Interviewer: The site on this Regulator of ribonuclease activity B domain-containing protein combines greasy helical surface, a strand with backbone groups available for hydrogen bonding, and several lysines and arginines. How does an 82-residue minibinder cover the hydrophobic part while satisfying the polar groups around it?

The target sequence is: MQRNPDLYPNDDNGDTLWHIAQQGVDLSKPREIAFSVVFPTKESALEFSVTLLRFEQKVRCCHYAENTAFPMDVTVYPTMVPSYKAISAFEEELATEAKPLGGLNDGWEFSVDTKDA

The starting binder is: QRLPERAYLPNLDEDGNQWIEVRAPNGEVYRALAFRDGGRLYVIVLIDGEPYYFRARLIERDEEADESLYELTPVDSVDDDQ

The two are predicted to dock like this:
């Protein structure tokens, strides 16, 4: 199978989607995807989490005691058809909302039940 | 705006089962965020789109229903129980 650059652009998201497609995952169906955003303070992470909850999103807000500047992880679990465009657009939305709170996108993955089943 | 004083919460993960639905004894269901910090459990409950912060204290565990009853005490922030 040849890599279609319109579906799998030459960047991190395109590379990740191409790798998943090569594993035989059906990318044409809606799937739950975990997007992580990390924050330097509890207050900012909770504010971001409440915003997501208002948009009826599934959310986890956890403290990880790793030696990092960003110990707070907010994960959101939207369901979407996992196209490059849809994933990249959602990341841009998260980044826009997170930036005034000091938050940084920290990647995405299919949820454990979707990816490992 | 009447704030719940008690709610049934699903059994929570040790690491933070954060997104939940809470059920007041009158049967009303709310979206909420559970958050553990400093050995304490907090719940942020959305009521008509507005967040209300509570400290949650376990009253009664229901092993058969996989949920537990908590007393909810309003707080200003998750750090106010010095």

Designer: Each design tries one or two mutations on the parent, the best design so far. None of these binders is made or tested, so every structure and binding effect is a prediction.

Interviewer: How do you rate binder Leu33 to Tyr?

Designer: Very harmful, most likely. Leu33 sits on the binder's third strand, grazing target Leu46, Ser49, Leu53 and Val59. With tyrosine, no reliable bound arrangement emerges. I infer that this mostly nonpolar spot struggles to accommodate a large ring tipped with a hydroxyl.

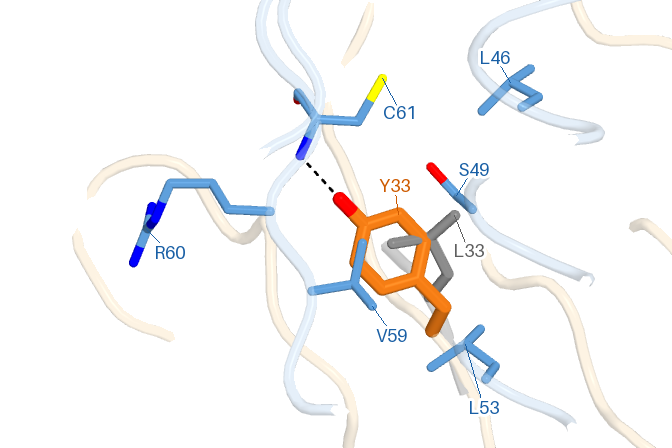
Binder Leu33 to Tyr near target Leu46, Ser49, Leu53 and Val59, with the old side chain gray, the new one orange and target residues blue. These views use one predicted model apiece and draw its polar contacts as dashes; the text counts only contacts that most of the models share.

Interviewer: Do Gly16 to Asp and Leu33 to Ala together improve binding, or are they a liability?

Designer: Neither; the prediction is about neutral, and the parent stays. Ala33 nestles against target Leu53 and Val59, while loop residue 16 gives up its faint touch on target Arg60. Binder Ala34 gains a backbone hydrogen bond with target Cys61, but binder Trp19 loses one with target Val59, and binder Asp13 loses its salt bridge to Arg60. The changes may roughly cancel.

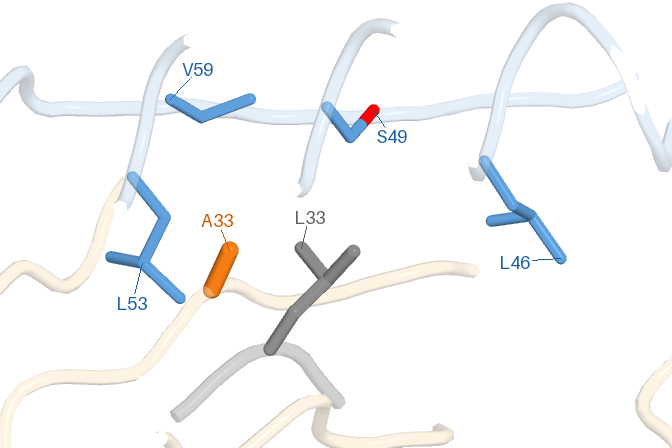
Binder Leu33 to Ala, with target Leu46, Ser49, Leu53 and Val59.

Interviewer: Does Phe35 to Tyr with Val78 to Lys make it bind better?

Designer: No, predicted binding is worse. Phe35, on the third strand, lies against target Lys42, Leu46, Cys61 and Met72; here tyrosine keeps only Leu46. Loop residue Val78 rests on target Lys42 and Leu46, whereas lysine finds no lasting partner. A positive charge near Lys42 is plausibly unwelcome, though I can't separate the two mutations.

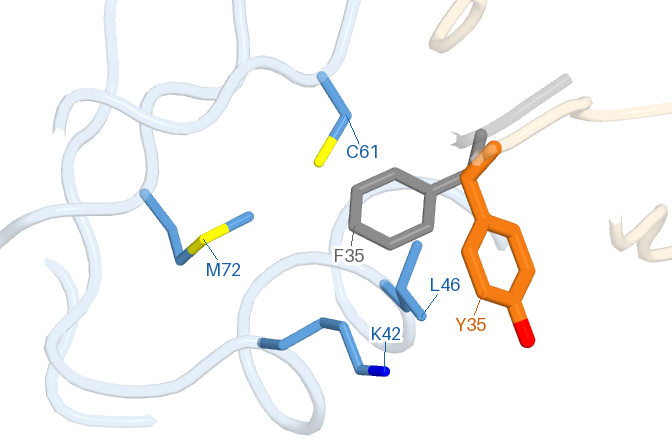
Binder Phe35 to Tyr, with target Lys42, Leu46, Cys61 and Met72.

Interviewer: Is binder Leu46 to Val with Tyr53 to Gln a gain, a loss or neutral?

Designer: A large predicted loss. The binder's Leu46, on its fourth strand, covers target Leu53 and Arg54, and its Tyr53, on the fifth, brushes target Val50. The mutant has no convincing bound structure. Both replacements remove hydrophobic surface facing the target helix, and either could be responsible.

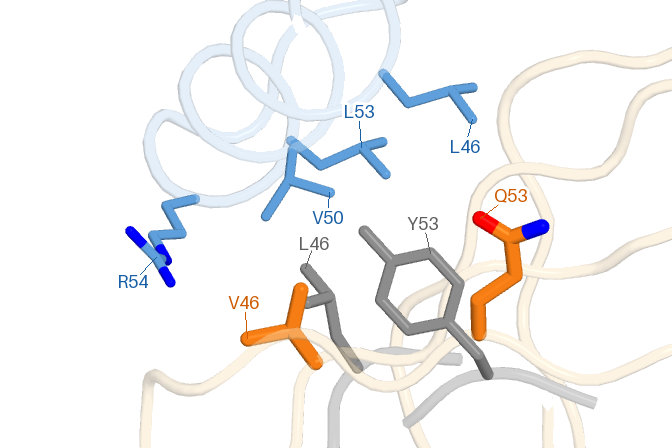
Binder Leu46 to Val and Tyr53 to Gln, with target Leu46, Val50, Leu53 and Arg54.

Interviewer: Would Gly49 to Asp leave the binder binding any differently from the parent?

Designer: Yes, more strongly in the model, so this becomes the parent. The loop residue keeps its backbone hydrogen bond to target Arg54. Binder Arg31 gains a hydrogen bond to the backbone of target Leu53, and binder Asp79 is no longer close to the like-charged target Glu43. An acid near arginine is chemically reasonable, but no salt bridge appears there, so the benefit may be indirect.

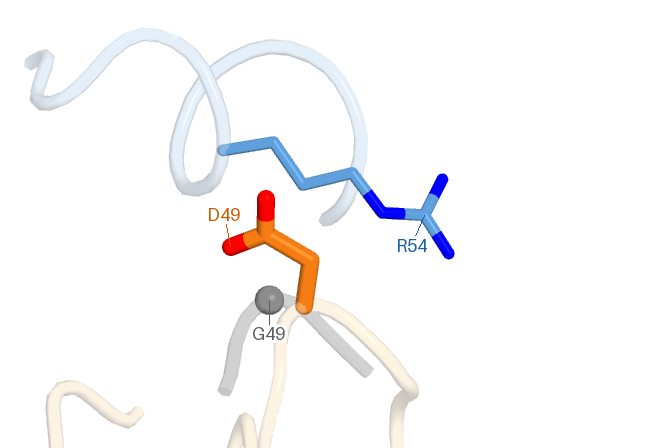
Binder Gly49 to Asp, with target Arg54.

Interviewer: With Asp49 to Glu and Tyr53 to Leu, would it hold on more firmly?

Designer: No, far less firmly, by prediction. Glu49 preserves the backbone bond to target Arg54, but binder residue 53 loses its light contact with target Leu46 and Val50. Farther off, binder Trp19 leaves target Tyr77 and binder Phe35 leaves target Cys61. The tyrosine may help seat the binder, although the longer acid could also be at fault.

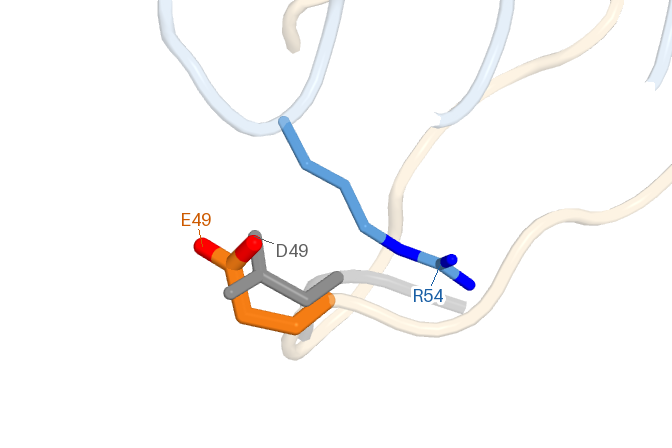
Binder Asp49 to Glu, with target Arg54.

Interviewer: What is your rating of Glu63 to Asp?

Designer: Neutral, most likely, and it isn't kept. Neither acid at this binder loop position has a persistent contact with the target, and the charge is unchanged.

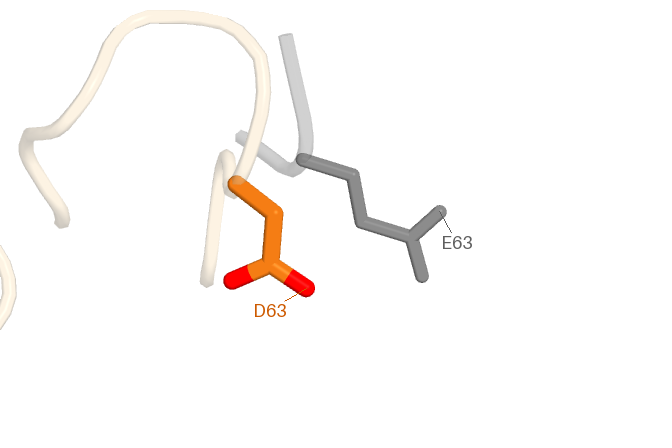
Binder Glu63 to Asp, with no target residue near enough to draw.

Interviewer: Is Trp19 to Val an improvement or a liability?

Designer: A serious liability, as modelled. Trp19, on the binder's second strand, spreads across target Lys58, Val59, Arg60 and Tyr77. Valine keeps the backbone hydrogen bond with Val59 and touches target Leu53, Lys58 and Val59, but misses Arg60 and Tyr77. Binder Arg31 also loses its bond to Leu53. Backbone pairing apparently can't make up for the broad indole ring.

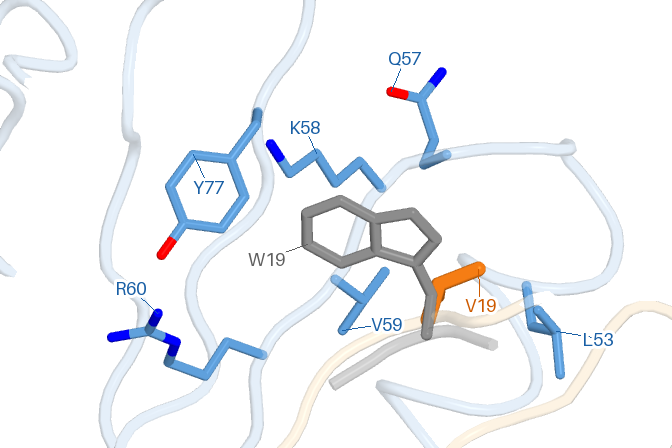
Binder Trp19 to Val, with target Leu53, Lys58, Val59, Arg60 and Tyr77.

Interviewer: Does Gln18 to Leu make it bind better?

Designer: No, it is expected to bind worse. In this binder loop, Gln18 lies along target Arg60 and hydrogen bonds to it. Leucine only skims target Val59 and Arg60, and the neighboring Trp19 slips off target Tyr77. A branched, purely greasy side chain seems a poor partner for that arginine.

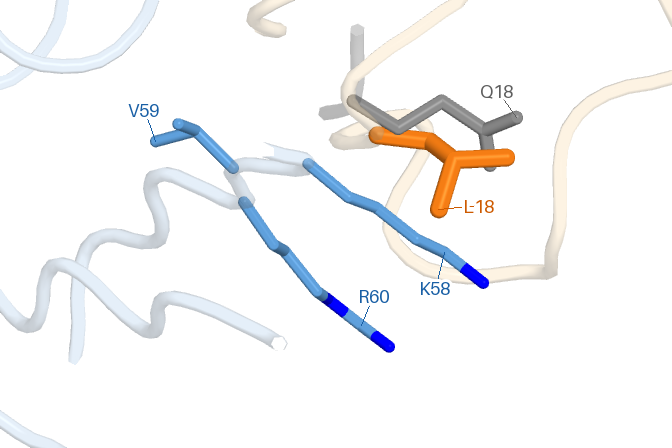
Binder Gln18 to Leu, with target Lys58, Val59 and Arg60.

Interviewer: How would you label Ala32 to Arg: gain, loss or neutral?

Designer: A heavy loss in the prediction. Ala32, on the third strand, only just reaches target Leu53, and with arginine the binder has no dependable placement. A long, charged side chain may disturb the interface or the binder's own fold; so slight a contact doesn't tell us which.

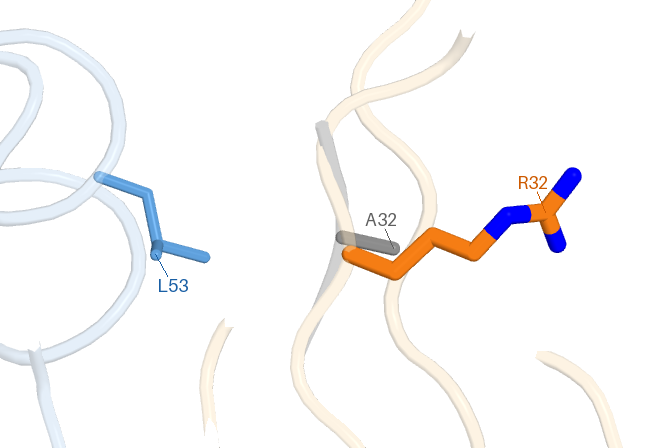
Binder Ala32 to Arg, with target Leu53.

Interviewer: Would Asn17 to His change how it binds?

Designer: Yes, it is predicted to bind more weakly. Loop residue Asn17 sits against target Cys61 and Cys62. Histidine retains only Cys61, and binder Trp19 again loses target Tyr77. The bulkier ring may nudge this stretch of binder out of position.

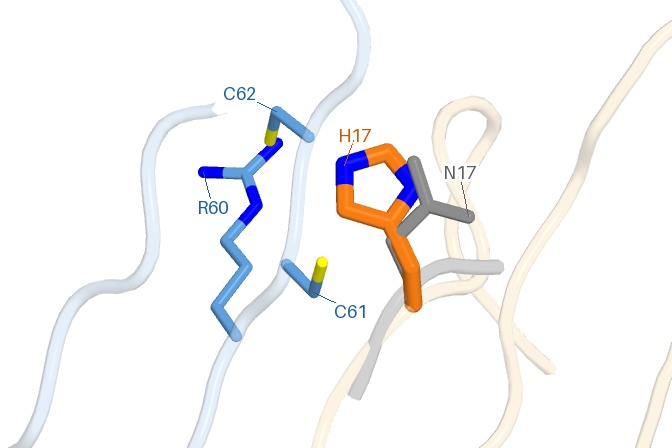
Binder Asn17 to His, with target Arg60, Cys61 and Cys62.

Interviewer: Would Phe35 to Tyr with Asp37 to Ser give a firmer hold?

Designer: Yes, a firmer predicted hold, and this is the new parent. Tyr35 now keeps phenylalanine's contacts with target Lys42, Leu46, Cys61 and Met72. Ser37, on the same strand, trades a salt bridge to Lys42 for a glancing touch. Binder Asn17 leaves target Cys62 but gains hydrogen bonds with the Cys61 backbone, which may outweigh the lost bridge. Neither mutation earns sole credit, but tyrosine's fit here casts suspicion on Val78 to Lys in the earlier pair.

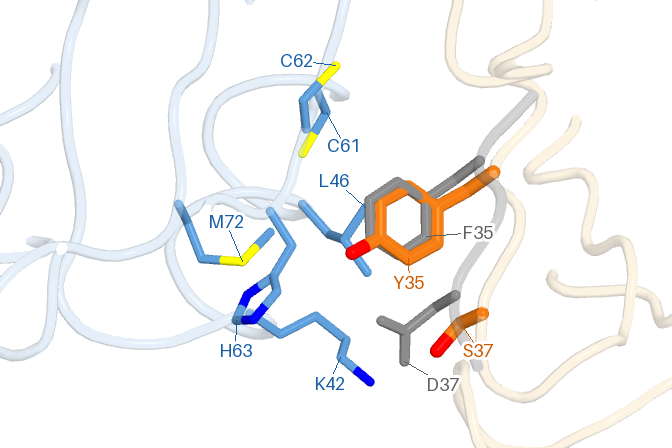
Binder Phe35 to Tyr and Asp37 to Ser, with target Lys42, Leu46, Cys61 and Met72.

Interviewer: How do you rate Gln18 to His with Tyr35 to Gln?

Designer: Beneficial, most likely, and both carry forward. His18 stays against target Arg60, without glutamine's hydrogen bond. Gln35 keeps target Leu46, gives up the ring's other packing, and hydrogen bonds to the backbone of target Cys61, while binder Asn17 loses one of its bonds there. Satisfying that backbone may be worth more than aromatic bulk, though the histidine could contribute too.

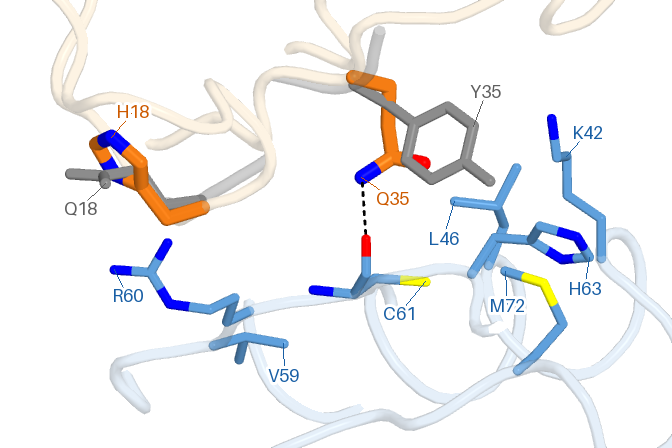
Binder Tyr35 to Gln and Gln18 to His, with target Leu46, Arg60 and Cys61 among the residues drawn.

Interviewer: On this parent, does Trp19 to Val help, or is it a liability?

Designer: It is a major predicted liability again. Valine preserves the backbone bond with target Val59 and contacts target Leu53 and Lys58, but loses tryptophan's packing against Val59 and Tyr77. Tyr77 is lost on both parents, which suggests that the ring's reach matters.

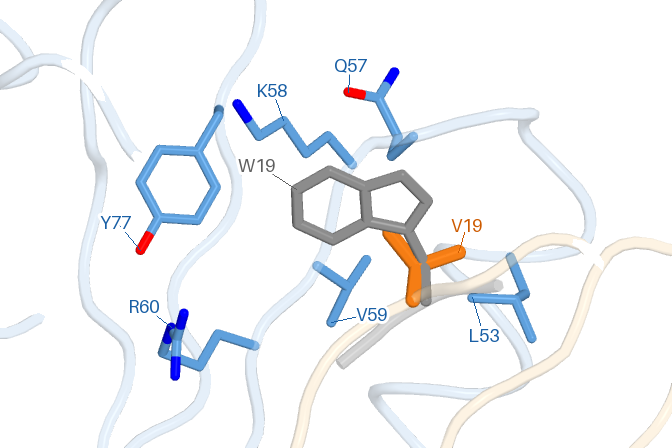
Binder Trp19 to Val, with target Leu53, Lys58, Val59 and Tyr77.

Interviewer: Does binder Leu46 to Phe make it bind better?

Designer: No, computed binding is far worse. Leucine fits against target Leu53 and Arg54, while phenylalanine yields no trustworthy complex. Both are hydrophobic, so shape is the likely issue. The earlier valine design is consistent with that, though it carries a second mutation.

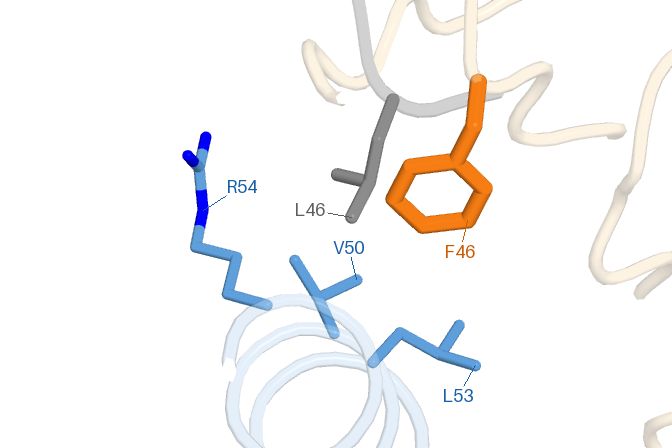
Binder Leu46 to Phe, with target Val50, Leu53 and Arg54.

Interviewer: And Leu33 to Ser: gain, loss or neutral?

Designer: A steep predicted loss. Leucine lightly touches target Leu46, Ser49, Leu53, Val59 and Cys61, and with serine no credible binding mode remains. Alanine is tolerated in an earlier pair, so smallness alone is an unlikely cause. Serine and tyrosine both bring a hydroxyl, which may go unsatisfied in these greasy surroundings.

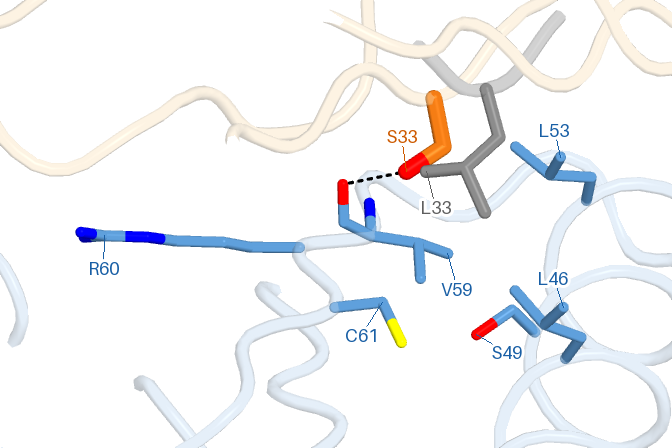
Binder Leu33 to Ser, with target Leu46, Ser49, Leu53, Val59 and Cys61.

Interviewer: Which design is best overall?

Designer: The one with Gln18 to His, Phe35 to Gln, Asp37 to Ser and Gly49 to Asp. It has a confidently modelled interface and is predicted to bind far better than the start.

Its sequence is: QRLPERAYLPNLDEDGNHWIEVRAPNGEVYRALAQRSGGRLYVIVLIDDEPYYFRARLIERDEEADESLYELTPVDSVDDDQ

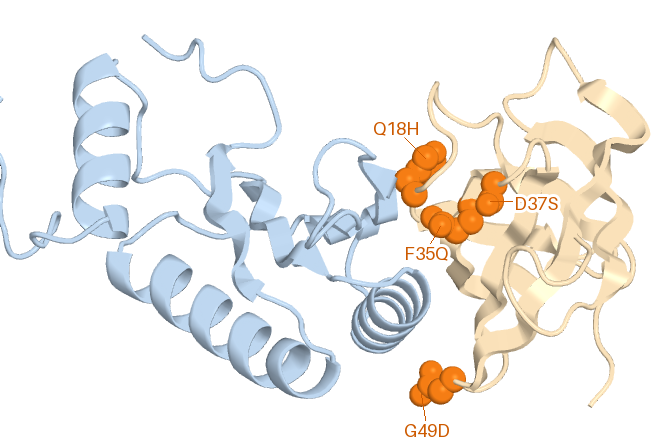
The final complex, with the target pale blue, the binder pale orange and side chains that differ from the start as orange spheres.

Interviewer: So what does this target want from a binder?

Designer: The predictions favor hydrogen bonds to its strand backbone, from binder Trp19 to target Val59 and from binder Asn17 and Gln35 to target Cys61. Position 19 suits a broad aromatic that reaches target Tyr77, and position 18 a polar residue, histidine or glutamine, against target Arg60.

Facing the target helix, they favor closely fitted hydrophobic residues: binder Leu46 against target Leu53 and Arg54, leucine or perhaps alanine at 33, and alanine at 32. Binder Tyr53 and Val78 look worth keeping, though each is changed only in a pair.

Around the rim, the best model has binder Asp49 beside target Arg54, binder Asp13 and Asp15 bridging to target Arg60, and binder Asp79 and Ser37 engaging target Lys42. The predictions argue against shrinking binder Trp19, enlarging binder Asn17, Ala32 or Leu46, putting leucine at 18, or bringing a hydroxyl into position 33.